Biochemist: The target is a DNA-binding XRE family transcriptional regulator from Actinomycetes: MTFGDRMREYRDHRGWSLGDLARATHYSRGHLSNVENGRKTPTEELVRACDRALRAKGELIGAFEARP

The starting antibody Fv, with heavy (HC) and light (LC) chains each numbered sequentially, is: VH: QVQLLESGGKLVKPGGSLRLSCAASGFTFNRDDQIWIRQAPGKGLEWISYIGSLDDIKIYADSLMGRFTISRDNAKNSLYLQMNSLRTEDTAVYYCARESVKRSSESGEPQFESHWGQGTLVTVSS VL: DIVMTQSPLSLPVTPGEPASISCRSSQSLSEGETFSAIEWYLQKPGQSPQLLIYLGWLRASGVPDRFSGSGSGTDFTLKISRVEAEDAGVYYCMQDYNSTHTFGGGTKVEIK

This is the structural model for those sequences.
Amino acid sequence: MTFGDRMREYRDHRGWSLGDLARATHYSRGHLSNVENGRKTPTEELVRACDRALRAKGELIGAFEARP
Amino acid sequence: QVQLLESGGKLVKPGGSLRLSCAASGFTFNRDDQIWIRQAPGKGLEWISYIGSLDDIKIYADSLMGRFTISRDNAKNSLYLQMNSLRTEDTAVYYCARESVKRSSESGEPQFESHWGQGTLVTVSS
Amino acid sequence: DIVMTQSPLSLPVTPGEPASISCRSSQSLSEGETFSAIEWYLQKPGQSPQLLIYLGWLRASGVPDRFSGSGSGTDFTLKISRVEAEDAGVYYCMQDYNSTHTFGGGTKVEIK
């Protein structure tokens, strides 16, 4: 399961659109879409912002750090 | 050591206003989510307000009807709750709490933490 | 708001016996099998609440492994495999699904 797949899973669980996540994290919707779909590697800062905004309690940070 | 201390609770008449404070030590205040929770005497817990590390994220329970405002002052390492148009049903012990993700010293993995203060009593009565 | 309904309201337990506390939500807190947007708290007599379980089943730091969370959809359970005297207090579930959180009404665990 890719990081983008995990991020989308947490976003879907919260019932959030990419637009909702963009507003909460101050990243563009396009940037977040590229991260979710594996077209762009997320920065640590983006991962931490998404983890907080989606209330993932460190699980997205852990998924990012476990990447091959 | 994380420590949170609420203050400002007192007796207030209905319709009045009151500002609660929460002083924090032992952590980087501006990187954590801060929360107000209350508990009416003999009753359960009620989540009331949240402020995230991102300046634009302030969330309130719908039951407050816009009467309360959460804020923080990172320079003073303090969290605030401004309460207006107080009602008798607002009588409660008010807790502040801090939520963070820190790295476990044991495993090195991210670990969610939640720390609560001891509470301050607000009484709204004629 | 999502309504969280706890049962039982009171649970007397003999030390060494298991205990089970139920929480039911008015809408699903789970999608898929990764986690549930529910936390469990314990408030011991005269103390502030403390976190036990988050994301449905993850134990908070320092919480003994006799505490476990389970469930999905709208039905969630906190289990204590062997109750100890120090476990007495009021247990609350809290939904963390949307940005406005709600607690359950509480379950008072008493040691007989």

Structural biologist: Every structure and binding outcome here is a computational prediction, not an assay result.

Biochemist: What does HC G52D + LC E31L + LC D96N do?

Structural biologist: It is a predicted loss, and the mutant cannot be placed reliably. Originally, HC G52 has no steady contact, LC E31 makes a backbone hydrogen bond to target H13, and LC D96 forms salt bridges with target R14, R55 and K57. Neutralizing that aspartate may hurt, but the edits cannot be separated.

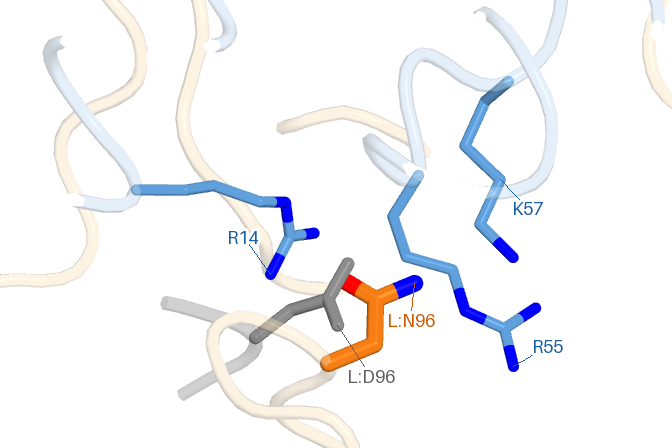
LC D96N beside target R14, R55 and K57, with the old side chain gray, the new one orange and target residues blue. These views use one predicted model apiece and draw its polar contacts as dashes; only those that persist from model to model count as bonds in the text.

Biochemist: And LC E31S alone, in CDR-L1?

Structural biologist: It is superior by the score and becomes the current lead. Serine rests against target H13 in place of the backbone hydrogen bond, and LC L55 picks up target E59. Removing a negative charge near the target's acidic E9 and D12 plausibly helps.

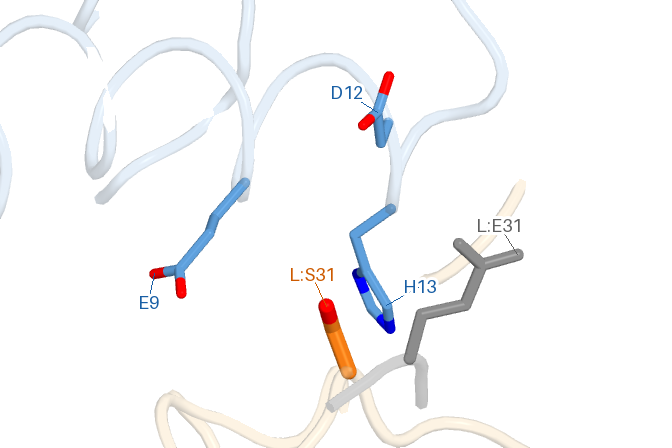
LC E31S with target E9, D12 and H13.

Biochemist: What about LC T34K in the same loop?

Structural biologist: The score is essentially unchanged, so threonine stays. It packs against target E9, whereas lysine finds no lasting partner despite its complementary charge. LC F35 meanwhile trades target H13 for E59.

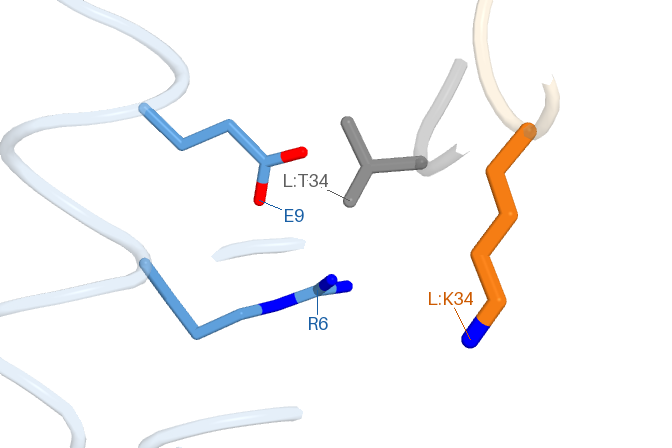
LC T34K with target R6 and E9.

Biochemist: How does LC S31R compare?

Structural biologist: It ties with the current lead, which keeps serine. Arginine lies against target Y10 instead of H13, and neighboring contacts reshuffle. Since serine and arginine do about equally well, shedding glutamate seems to matter more than size.

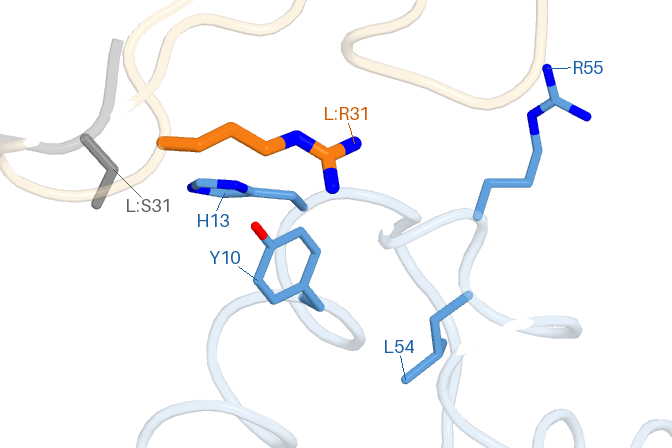
LC S31R, with the old binder laid onto the new pose, near target Y10, H13, L54 and R55.

Biochemist: Next is HC L54I + HC P110T + LC L58P.

Structural biologist: That brings a large predicted loss, with no trustworthy pose. In the current lead, HC L54 contacts target R52 and A53, HC P110 sits on target G58 and I61, and LC L58 touches target E59. Removing one proline and adding another could reshape two loops, though no single edit can be blamed.

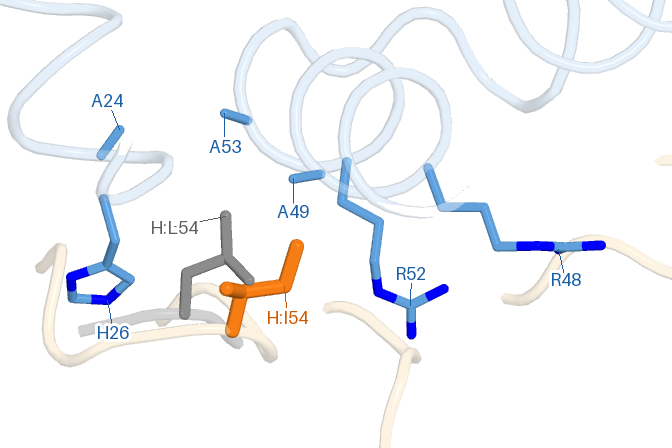
HC L54I among target A24, H26, R48, A49, R52 and A53.

Biochemist: What happens with the framework edit LC Y54R?

Structural biologist: The mutant is inferior by the score, and its placement is uncertain. The tyrosine lies against target K57. An aromatic ring suits lysine's long hydrocarbon stem, while arginine would probably bring repulsion.

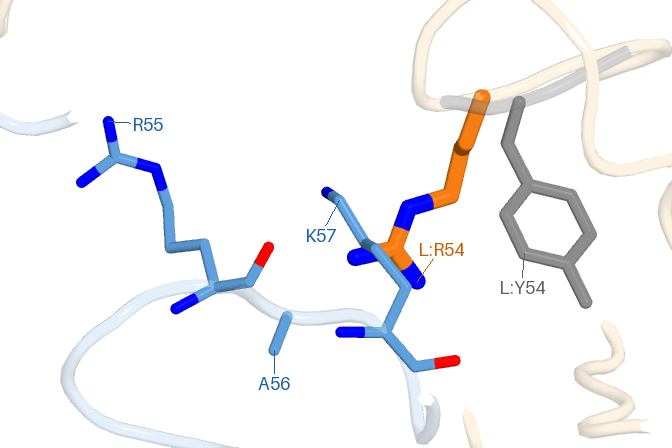
LC Y54R, laid onto the earlier pose, with target R55, A56 and K57.

Biochemist: And HC I57F + LC A37N + LC L58R?

Structural biologist: This is a predicted gain, and all three enter the current lead. In CDR-H2, HC F57 reaches target W16 and A24, where isoleucine had no steady contact. LC N37 hydrogen-bonds to target H13, which alanine only grazed. LC R58 turns leucine's packing against target E59 into a salt bridge. Nearby, HC L54 and D56 engage target H26, although LC D96 loses its salt bridge to target R14. Each edit looks chemically suitable, but the credit belongs to the set.

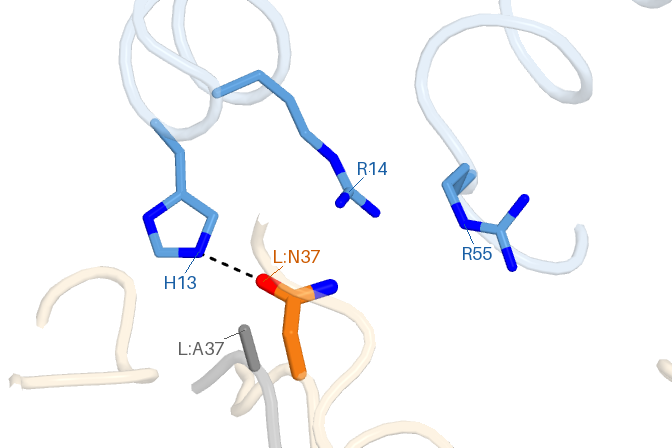
LC A37N with target H13, R14 and R55.

Biochemist: Does HC E106V, in CDR-H3, matter?

Structural biologist: It makes no real difference to the score and is not kept. Neither side chain touches the target consistently, which probably explains the indifference, even though a few contacts elsewhere drop away.

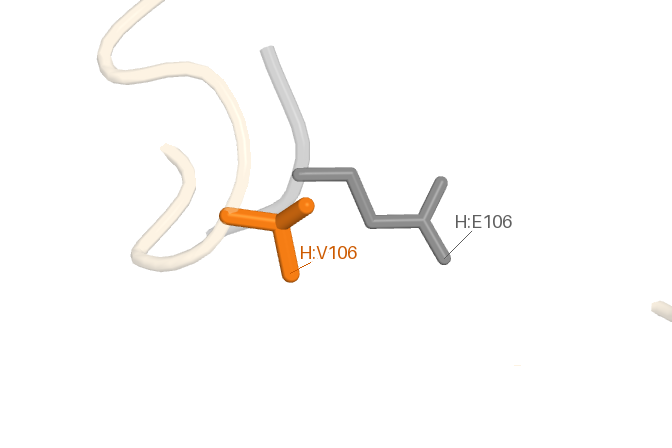
HC E106V, with no target residue close enough to draw.

Biochemist: What comes of HC P110A + LC L29P + LC R58E?

Structural biologist: It is far inferior by the score, and no dependable complex emerges. LC L29 only brushes target H13, but alanine shrinks the HC P110 surface that covers target G58 and I61, and LC E58 would face target E59 with a like charge. Either could contribute, as could the new proline.

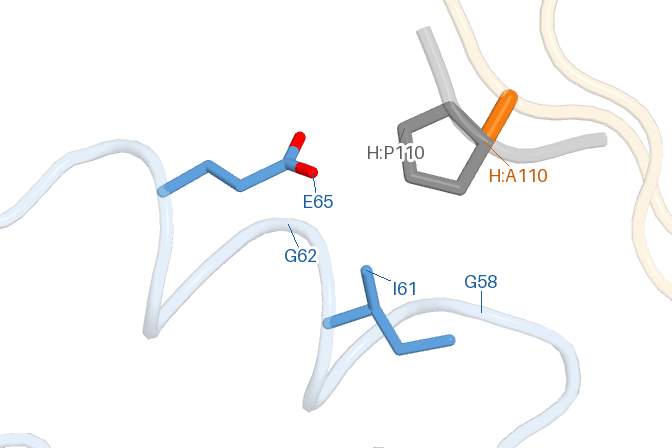
HC P110A, laid onto the earlier pose, with target G58, I61, G62 and E65.

Biochemist: How about HC F112I by itself?

Structural biologist: The predicted loss is large, and the binding mode becomes uncertain. This CDR-H3 phenylalanine packs against target K57. Isoleucine is also hydrophobic, so the flat aromatic ring seems to be what counts, either for cradling the lysine or for supporting the loop.

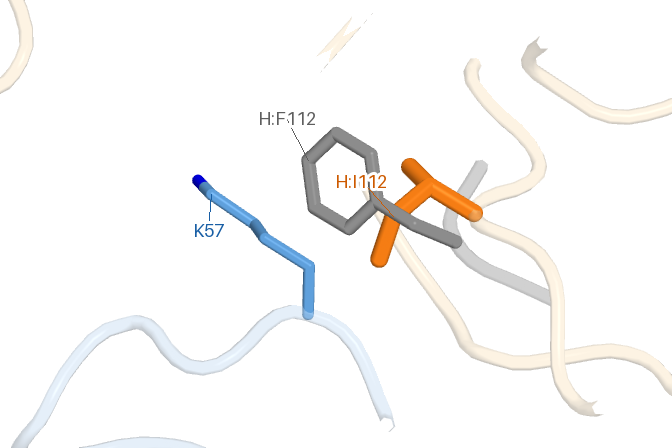
HC F112I, laid onto the earlier pose, beside target K57.

Biochemist: Then consider HC F112Y + LC N37F + LC D96A.

Structural biologist: Together they give a heavy predicted loss, without a credible pose. Tyrosine preserves the ring that meets target K57, but LC F37 cannot make asparagine's hydrogen bond to target H13, and LC A96 has no charge for target R55 and K57. Whether tyrosine alone is tolerated remains open.

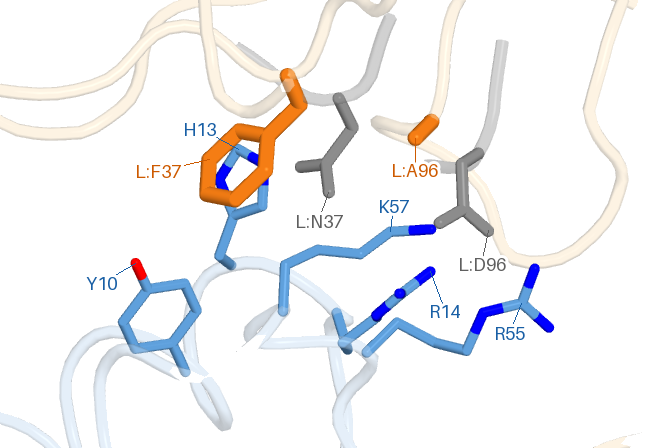
LC D96A and LC N37F with target Y10, H13, R14, R55 and K57.

Biochemist: What does LC E33N change?

Structural biologist: The score stays about level, so glutamate remains. Neither residue holds a target contact, and although HC R31 replaces HC S53 as a hydrogen-bond partner of target R52, removing this charge brings no evident benefit.

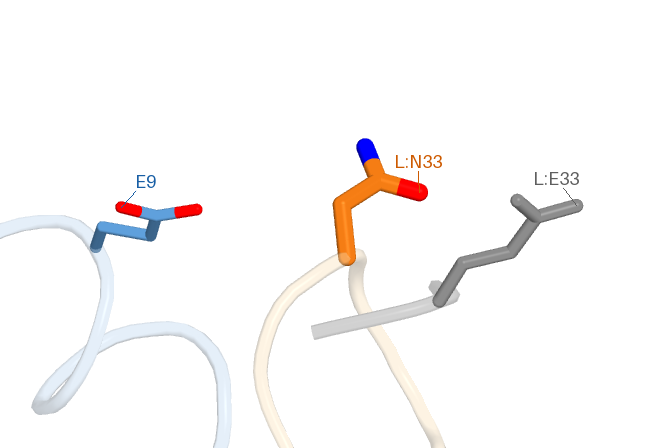
LC E33N, with the old binder laid onto the new pose, near target E9.

Biochemist: And LC N37E + LC L55S + LC D96K?

Structural biologist: The mutant is markedly inferior by the score and cannot be positioned with confidence. It alters the hydrogen-bond partner of target H13, shrinks the leucine lying on target K57 and E59, and reverses the charge facing target R55 and K57. Repulsion is a likely contributor, but it is not isolated.

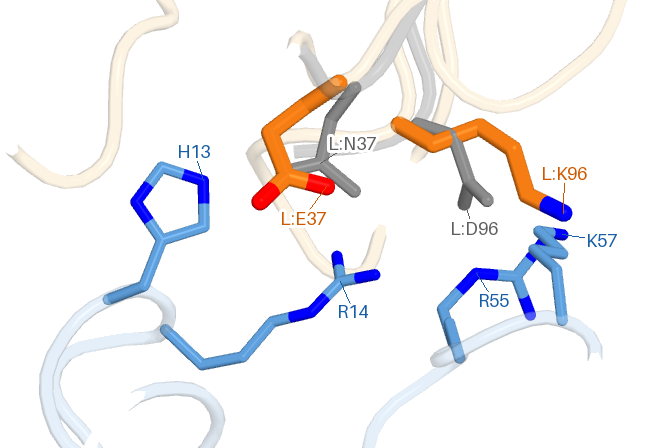
LC D96K and LC N37E, laid onto the earlier pose, with target H13, R14, R55 and K57.

Biochemist: Where does LC Y97L, in CDR-L3, land?

Structural biologist: It is neither a predicted gain nor a loss, and tyrosine is retained. Leucine gives up the hydrogen bond to target H13's backbone but still packs on that residue, and its own backbone bonds to target R55 instead of R14. Salt bridges to R55 from HC E99 and LC D96 also disappear, suggesting some flexibility there.

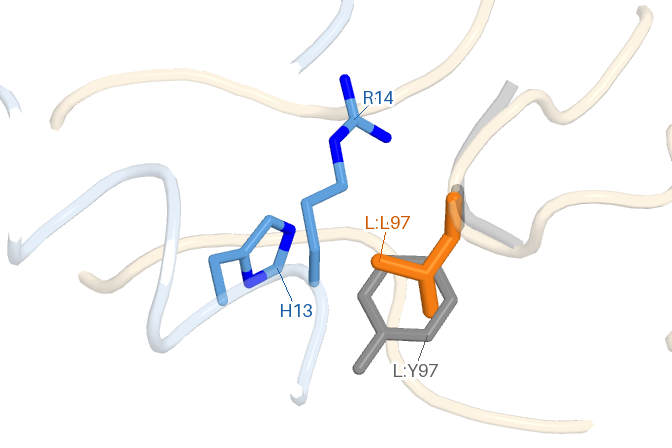
LC Y97L with target H13 and R14.

Biochemist: What about LC L55F, in CDR-L2?

Structural biologist: It produces a large predicted loss. Phenylalanine keeps leucine's contacts with target K57 and E59 and adds A56, while a few others go, including the LC Y97 hydrogen bond to target H13. The contacts do not readily explain so steep a drop; the ring may crowd the site.

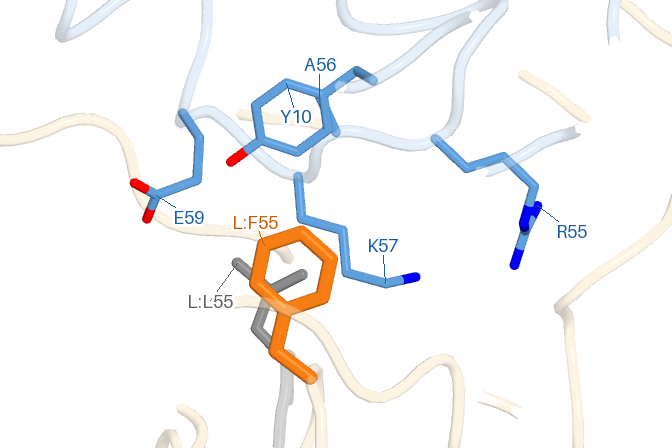
LC L55F with target Y10, R55, A56, K57 and E59.

Biochemist: How does HC R31Q + HC V101M + HC F112Q fare?

Structural biologist: By the score it is much inferior, with no reliable pose. Glutamine removes HC R31's like charge near target R52, but methionine replaces a compact valine fitted against target K57, G58 and I61. The HC F112 ring also goes, which could suffice, judging from the isoleucine mutant.

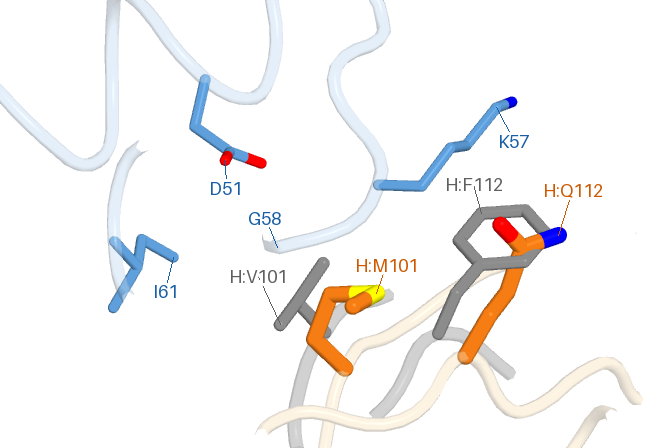
HC V101M and HC F112Q, laid onto the earlier pose, with target D51, K57, G58 and I61.

Biochemist: And LC T34V?

Structural biologist: That is a large predicted gain, and it joins the current lead. Swapping a hydroxyl for a methyl trades a hydrogen bond to target E9 for packing across E9, Y10 and H13. LC S31 now hydrogen-bonds to target H13, and LC F35 reaches target A56 and E59. This helix face apparently prefers a compact nonpolar group, consistent with lysine offering nothing.

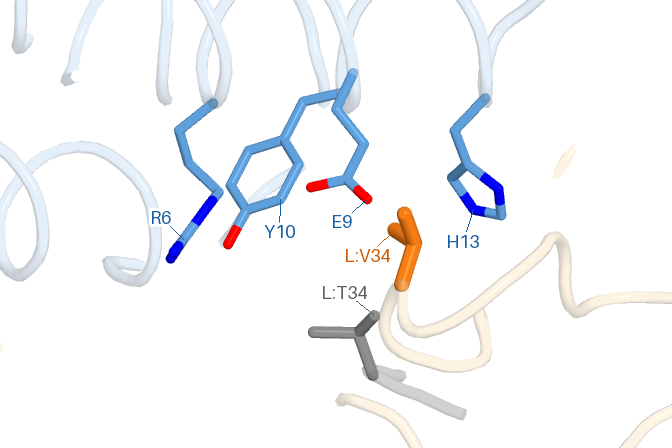
LC T34V with target R6, E9, Y10 and H13.

Biochemist: Which design is best overall?

Structural biologist: The one carrying HC I57F + LC E31S + LC T34V + LC A37N + LC L58R. It is far superior to the start by the score and has a confidently modelled interface: VH: QVQLLESGGKLVKPGGSLRLSCAASGFTFNRDDQIWIRQAPGKGLEWISYIGSLDDFKIYADSLMGRFTISRDNAKNSLYLQMNSLRTEDTAVYYCARESVKRSSESGEPQFESHWGQGTLVTVSS VL: DIVMTQSPLSLPVTPGEPASISCRSSQSLSSGEVFSNIEWYLQKPGQSPQLLIYLGWRRASGVPDRFSGSGSGTDFTLKISRVEAEDAGVYYCMQDYNSTHTFGGGTKVEIK

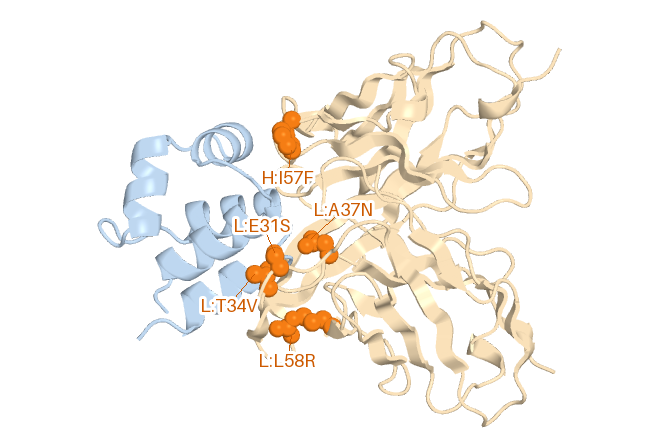
The final complex, with the target pale blue, the binder pale orange and side chains that differ from the start as orange spheres.

Biochemist: So what does this target want from a binder?

Structural biologist: The predictions favor enclosing target K57 with aromatics at HC 112 and LC 54, leucine at LC 55, and acids at LC 39 and 96. LC D96 and HC E99 pair with target R55, while HC V101 and P110 cover target G58 and I61.

Along target E9, Y10 and H13, they favor valine at LC 34, a non-acidic residue such as serine at LC 31, and packing from LC F35 and from tyrosine or leucine at LC 97. Arginines at LC 58 and HC 103 meet target E59 and E65, and LC N37 bonds to target H13, though their individual worth is untested. HC F57 is less certain still, since its contacts do not persist in the final model.

The predictions argue against losing the HC F112 ring, putting arginine at LC 54 or enlarging LC L55 to phenylalanine. Removing the LC D96 charge also looks risky, although that evidence comes only from combined edits.